# Nanobody variants against a DUF22 domain

A proline in a loop lies at the heart of this site, with nanobody side chains gathered around its ring. It belongs to a DUF22 domain-containing protein from Methanococcales, whose neighbouring strands complete the binding surface.

Target sequence: MFKIVGRIKEIEEELKENKYPGKIKLEVLGKKECIIADEDAEFKAGEVKAIKIKKIELLPYTISIISAYAKHSIGTTLSIGEETPMPYGSKRIGEYAIFAAVKDGIVKKGDVIGNLLLLHGKE

Starting nanobody: QLQLVESGGGLVQAGGSLRLSCTASGSTQEMGWFRQGPGKEREFVAVINVFKGSTRYVDSVKGRFTISRDNAKNTLYLQMNSLKSEDTAVYYCAAHSLVNFNFMYWGKGTRVTVSS

Backbone model:
């Protein structure tokens, strides 16, 4: 399991040796949420469909970013959605994920199928 | 940028029917209708999920309104039957695009007026 913080320390040591401002340090205040399947689903390679997930609450003006770091052996989550879509300035609830399989397999209830970075945006 | 173009609004007598249409310029994840009556906030009316096929309605329109979608034309419909004066509003098509849950895209709206 990768520790984001642990890798940052190693990168920081390399960055201290640079004399030119060619690298950007970015600090972002946000939180990570696991996207967790809330049902079993069978997939064929190349199939893209919705899977019910454990609900993820997004406060008003929250920007969600699907991490490129894939967590499932057969595929990845492309997006999350809600049964009653609400605008950016409202509370939103992620209730399902659009999952894309790269190989045949089963997503089981409780599997982590992606990660979501939640950032506070502006109105 | 996902664009949504509504049509089908107009003046109709109470008890009458009207069909709204909305054409999307790109792939969508959820599509639906919201409405804003005079002096009121915009409220949810109906939604269809492109991937699940499920639909949801606000209670006040259940049994009277039917949402549907033509996938080949990328067009959303709202069939409104048994219209009441309280259904008078500007109706907005809304959608989340497949790749961007962060922002809901909106049409410009189409006015529906229900006369007594």
């Amino acid at each position: 399991m990768f520790k984001i913080v642990g890798r940052i320390k190693e990168i920081e040591e390399e960055l201290k040796e640079n004399k030119y401002p060619g690298k950007i340090k970015l600090e972002v205040l946000g939180k990570k949420e696991c996207i967790i399947a809330d049902e079993d689903a069978e997939f064929k390679a190349g199939e893209v469909k919705a899977i019910k997930i454990k609900k993820i609450e997004l406060l008003p003006y929250t920007i969600s970013i699907i991490s490129a770091y894939a967590k499932h052996s057969i595929g990845t989550t492309l997006s999350i959605g809600e049964e009653t879509p609400m605008p950016y300035g409202s509370k939103r609830i992620g209730e399902y994920a659009i999952f894309a399989a790269v190989k045949d397999g089963i997503v089981k209830k409780g599997d982590v199928i992606g990660n979501l970075l939640l950032l506070h945006g502006k109105e | 940028q996902l664009q949504l173009v509504e049509s089908g609004g107009g003046l109709v007598q109470a008890g009458g029917s009207l069909r709204l249409s909305c054409t999307a310029s790109g792939s969508t994840q959820e599509m639906g209708w919201f409405r804003q009556g005079p002096g009121k906030e915009r409220e949810f009316v109906a939604v269809i999920n492109v991937f699940k096929g499920s639909t949801r309605y606000v209670d006040s329109v259940k049994g009277r309104f039917t949402i549907s979608r033509d996938n080949a034309k990328n067009t959303l419909y709202l069939q409104m039957n048994s219209l009441k004066s309280e259904d008078t509003a500007v109706y907005y098509c809304a959608a989340h695009s497949l790749v961007n849950f962060n922002f809901m895209y909106w049409g410009k709206g189409t006015r529906v007026t229900v006369s007594s």

All structures are predicted, and each outcome comes from comparing modelled interfaces, not from measurement. Numbering runs sequentially along each chain and follows no antibody scheme. Each round modifies the parent, the best design up to that point, and changes carry forward only where stated.

## CDR3 and the target's 79–86 segment

Round 1 introduces F101S in CDR3, and the variant ranks better, becoming the parent. The phenylalanine lies against target L58, I80, G81, E82 and R92. Serine gives up that packing, keeps the backbone hydrogen bond to target R92 and adds a hydrogen bond to target S79, while binder F51 gains contact with target V48. A small side chain may fit this partly polar patch more easily.

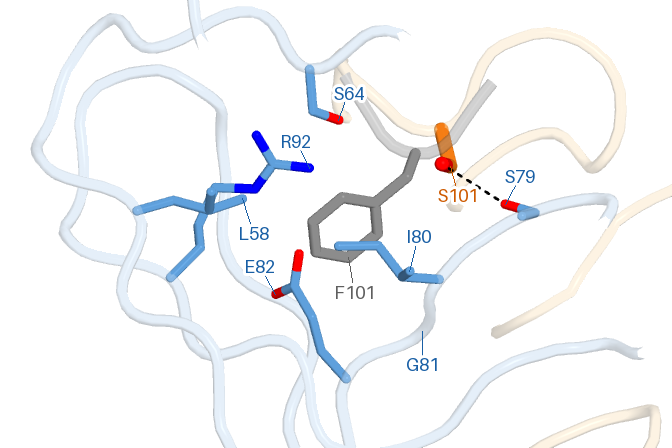
F101S, with the old side chain in gray, the new one in orange and target residues including S79, I80 and R92 in blue. These views use one predicted model apiece and draw its polar contacts as dashes; the discussion ignores those that don't recur across predictions.

Round 2 combines H96I/S101E, and predicted affinity falls sharply. In the parent, binder H96 touches target P85 and hydrogen-bonds to the M86 backbone. The variant cannot be placed reliably, so the cause is inferred: isoleucine cannot form that bond, and glutamate brings negative charge toward an acidic loop.

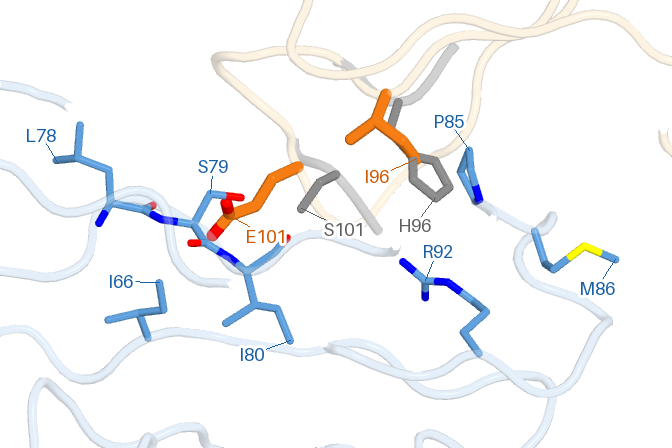
H96I/S101E overlaid on the parent's pose, near target S79, P85, M86 and R92.

## Around the acidic loop

With E30T/R56S, round 3 ranks far worse. Binder E30, in CDR1, meets target P85 and hydrogen-bonds to target Y96 and the E82 backbone, while binder R56 touches target E83 and bonds to T84. No dependable binding mode emerges, perhaps because the shorter side chains cannot reach these partners.

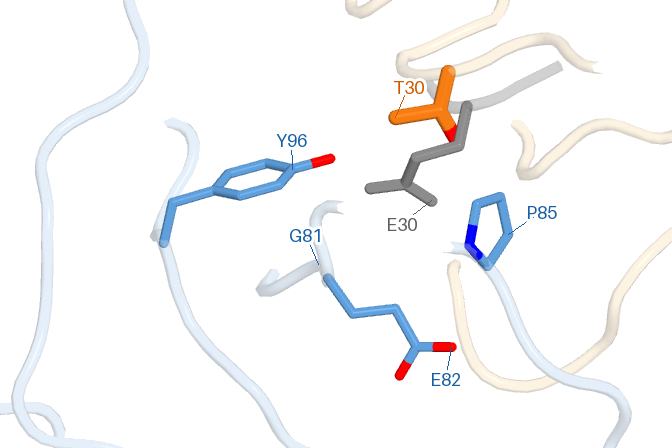
E30T beside target E82, P85 and Y96.

In round 4, K52L in CDR2 is expected to hurt. The lysine lies along target A50, E83 and Y96 and forms a salt bridge with E83. The variant's placement is uncertain, but leucine offers hydrocarbon without charge, which suggests that nonpolar contact alone is insufficient here.

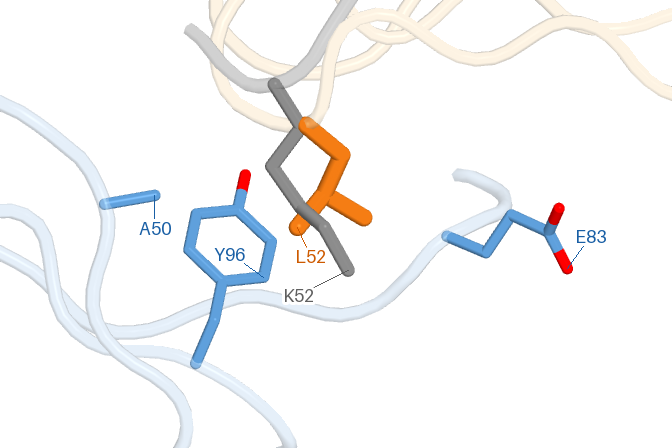
K52L with target A50, E83 and Y96.

Round 5 pairs E30D/R56Y and ranks about level with the parent, which is retained. The shorter aspartate still touches target P85 but loses the glutamate's hydrogen bonds. Tyrosine trades the arginine's bond to target T84 for one to E83. Binder N49 also gains a bond to the target E83 backbone, and binder H96 engages target R92, so gains may offset losses.

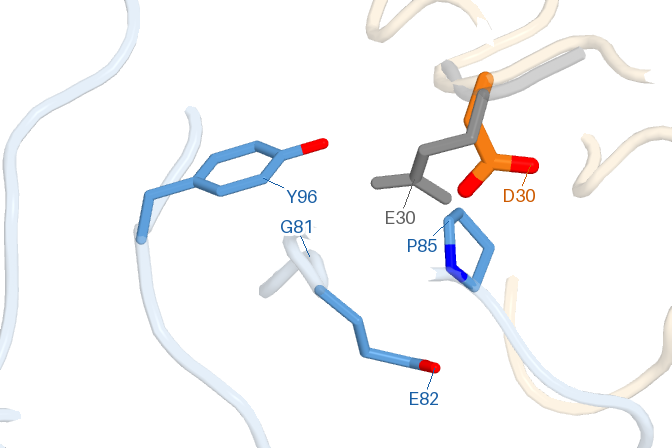
E30D near target G81, E82, P85 and Y96.

Round 6 makes the single change K52H, and predicted affinity drops steeply. The complex is too uncertain to show new contacts. Histidine is shorter than lysine and mostly neutral, so it probably cannot sustain the salt bridge to target E83.

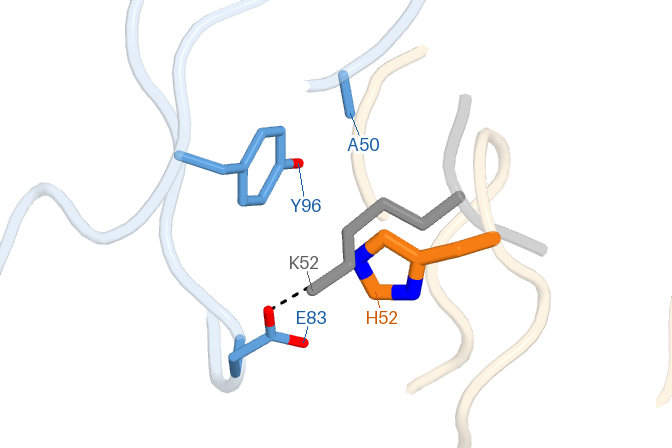
K52H alongside target A50, E83 and Y96.

## The 62–64 strand, the proline loop and its flanks

N102F/F103Y, in round 7, ranks worse. Binder N102 hydrogen-bonds to both the side chain and backbone of target S64. Phenylalanine loses these bonds, although contact with target I63 and the backbone bond to R92 persist. At binder position 103, tyrosine fails to keep the contact with target Y88. Either loss could explain the result.

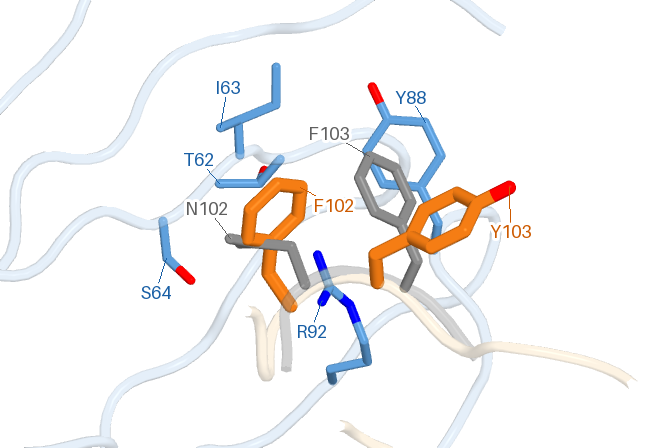
N102F/F103Y with target I63, S64, Y88 and R92.

The round 8 pair, R56Y/M104Y, is expected to hurt considerably. The parent's flexible M104 rests along target P85, M86 and P87, whereas the variant has no trustworthy placement. Because R56Y is tolerated alongside E30D, suspicion falls on the rigid ring at 104, although this round does not isolate it.

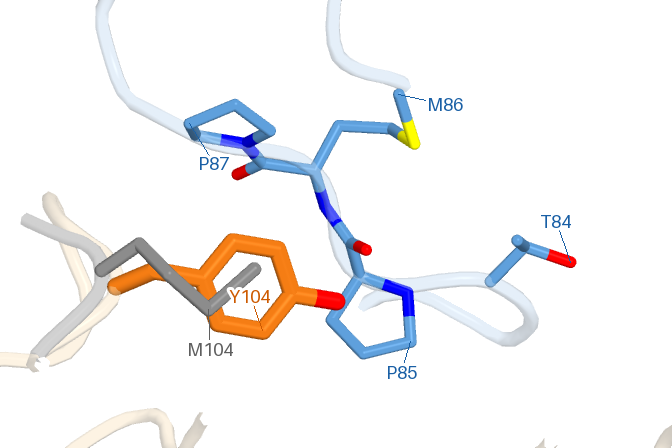
M104Y superimposed on the parent's pose, beside target T84, P85, M86 and P87.

Round 9 brings V47K/S101Y, which ranks far worse. Binder V47 makes nonpolar contact with target P85, and binder S101 bonds to target S79. Lysine may bury a charge against the proline, and tyrosine restores bulk at 101, but no reliable structure distinguishes these explanations.

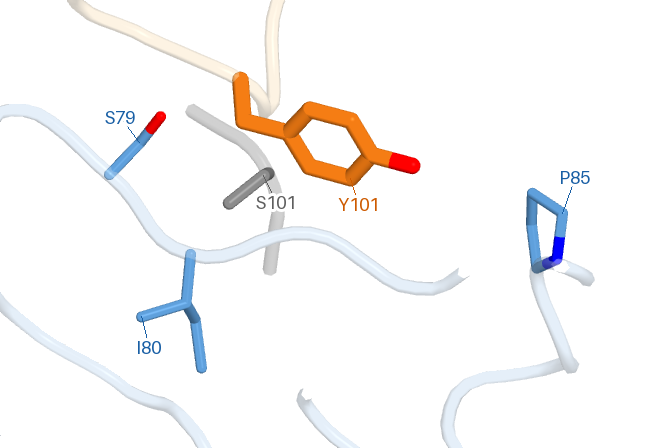
S101Y near target S79, I80 and P85.

With K52N in round 10, predicted affinity falls markedly. The binding mode is unresolved, but short, neutral asparagine cannot replace a salt bridge to target E83. Together with the leucine and histidine variants, this suggests that binder position 52 needs reach and positive charge.

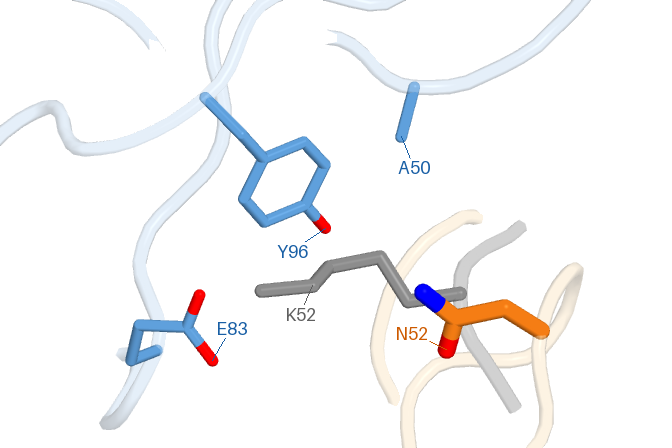
K52N laid over the parent's pose, with target A50, E83 and Y96.

Round 11 tests M104F alone, and it ranks worse. The new contacts cannot be assigned with confidence. Methionine can plausibly bend to follow target P85, M86 and P87 in a way that a flat ring cannot, even a hydrophobic one.

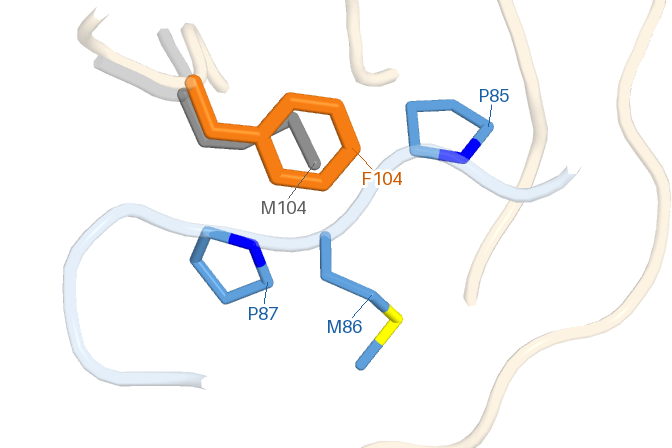
M104F next to target P85, M86 and P87.

## The target's strand face and adjoining loop

Round 12 joins E30D/F51Y, and predicted affinity rises, making this the new parent. Tyrosine preserves the phenylalanine's contacts with target V48 and I98. As in round 5, aspartate keeps only the contact with target P85, while binder H96 gains packing and a hydrogen bond with target R92. That adjustment may contribute, but neither change can be credited alone.

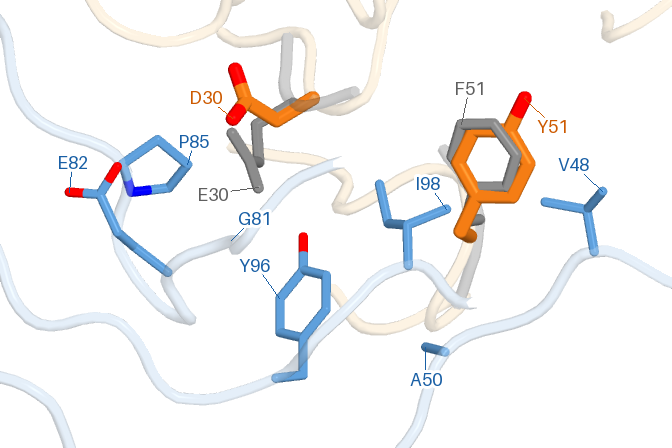
E30D/F51Y among target V48, A50, P85, Y96 and I98.

In round 13, the conservative change V47I ranks worse. Both side chains touch target P85, so the contacts do not explain the difference. There may be little room for an extra methyl group.

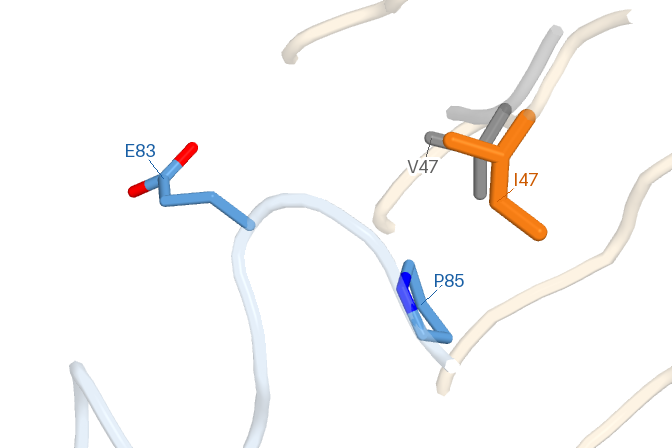
V47I beside target E83 and P85.

Round 14 applies S54R/F103L and is expected to hurt substantially. Binder S54 only grazes target E83, and arginine finds no lasting partner. Leucine loses the phenylalanine's contacts with target I63 and Y88. Elsewhere, binder Y51 moves from target V48 and I98 to E39 and A50, and binder N49 loses its bond to target Y96, suggesting a wider shift of CDR2.

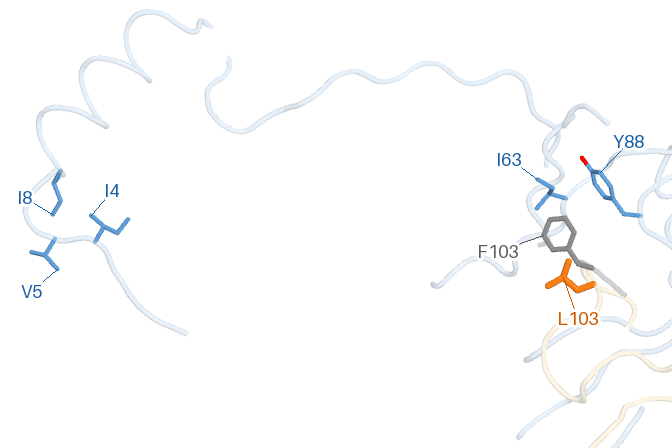
F103L with target I4, V5, I8, I63 and Y88.

N49H/S101V ranks better in round 15, and both changes pass into the parent. Histidine keeps the bond to the target E83 backbone and leans on that residue, giving up target Y96. Valine loses the bond to target S79 but retains the backbone bond to R92, so the serine hydroxyl appears dispensable. Binder Y51 gains a backbone-to-backbone bond with target A50, and binder R56 settles against target T84. These gains may outweigh the packing lost by binder K52 and H96, though the effects of the two changes cannot be separated.

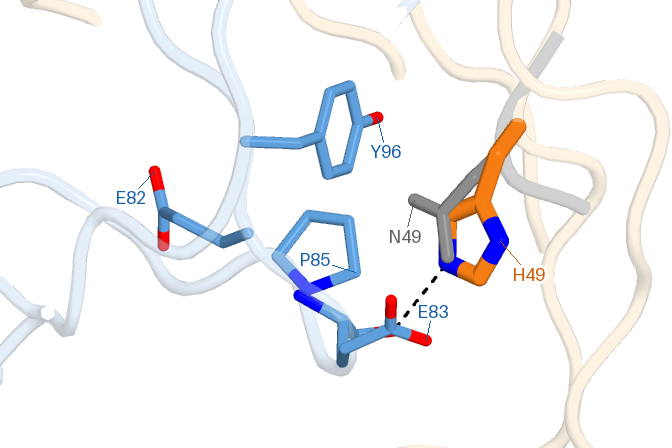
N49H near target E82, E83, P85 and Y96.

## CDR1 and the 79–81 strand

Round 16 introduces Q29K/M104Y, and predicted affinity falls far below the parent's. Lysine gains a salt bridge to target E82 but loses the glutamine's bond to S79. Tyrosine keeps the methionine's contacts and adds a bond to the target P85 backbone. However, binder H96 loses its hold on target P85, M86 and R92, and binder D30 sits near the like charge of target E82. The new bonds apparently fail to compensate for this disruption.

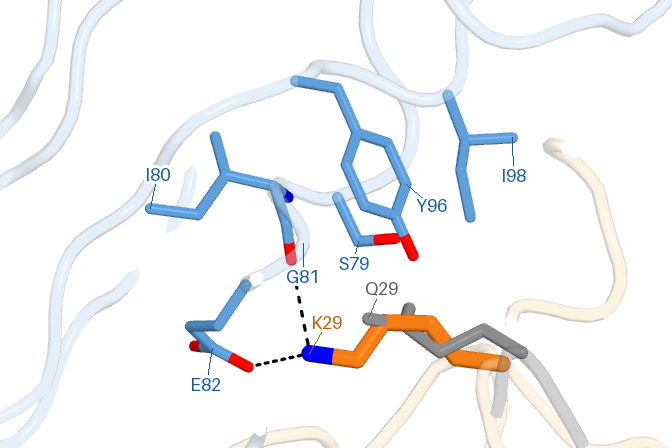
Q29K with target S79, I80, E82 and I98.

Round 17 makes the change Q29F, which ranks worse. The ring keeps contact with target I98 but cannot reproduce the glutamine's hydrogen bonds to target S79 and the I80 backbone. Binder H96 also loses its bonds to target M86 and R92, and binder L98 parts from target I98. An amide seems better suited to this strand's polar groups.

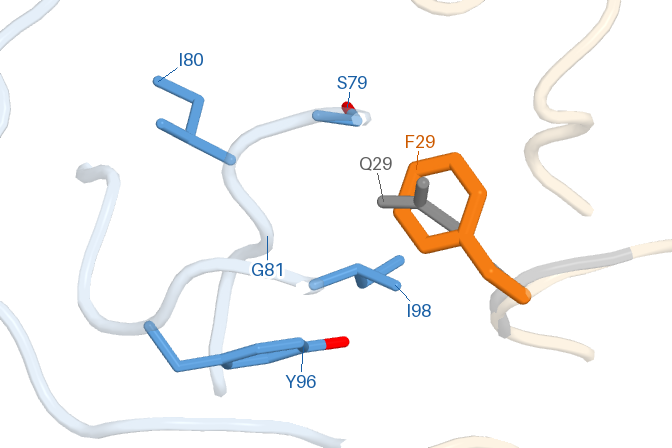
Q29F beside target S79, I80, Y96 and I98.

## The whole interface

The best design is that of round 15, which carries E30D/N49H/F51Y/F101V relative to the start. It ranks far better than the starting nanobody, and its interface is predicted with moderate confidence.

Final sequence: QLQLVESGGGLVQAGGSLRLSCTASGSTQDMGWFRQGPGKEREFVAVIHVYKGSTRYVDSVKGRFTISRDNAKNTLYLQMNSLKSEDTAVYYCAAHSLVNVNFMYWGKGTRVTVSS

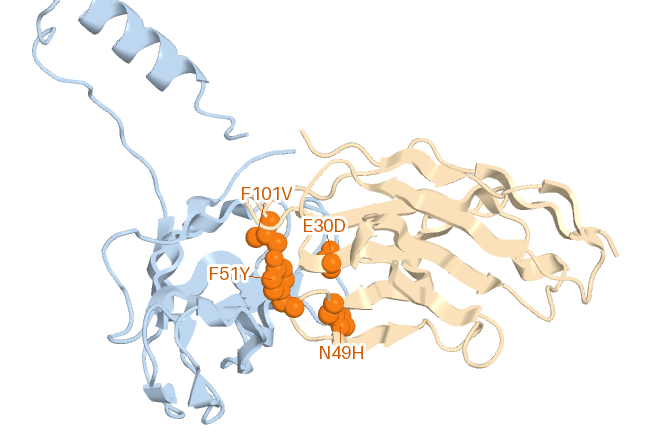
The final complex, with the target in pale blue, the binder in pale orange and side chains that differ from the start as orange spheres.

The predictions favor a binder that closely surrounds the target's P85–P87 loop, using compact V47, flexible M104 and an H96 that hydrogen-bonds to target M86 and R92. Polar anchors flank this core: binder Q29 supplies an amide for target S79 and I80, binder K52 a long cation for target E83, and binder N102 an amide for target S64. Aromatic rings suit the edges, with binder Y51 on target V48 and I98, and binder F103 on target Y88. Binder position 101 fares best with a small, neutral side chain, its backbone bonding to target R92, while binder D30 and H49 are supported only as parts of paired changes.

The same predictions argue against removing the charge at binder position 52, enlarging 47, placing rings at 29 or 104, or adding contacts at the expense of those made by binder H96.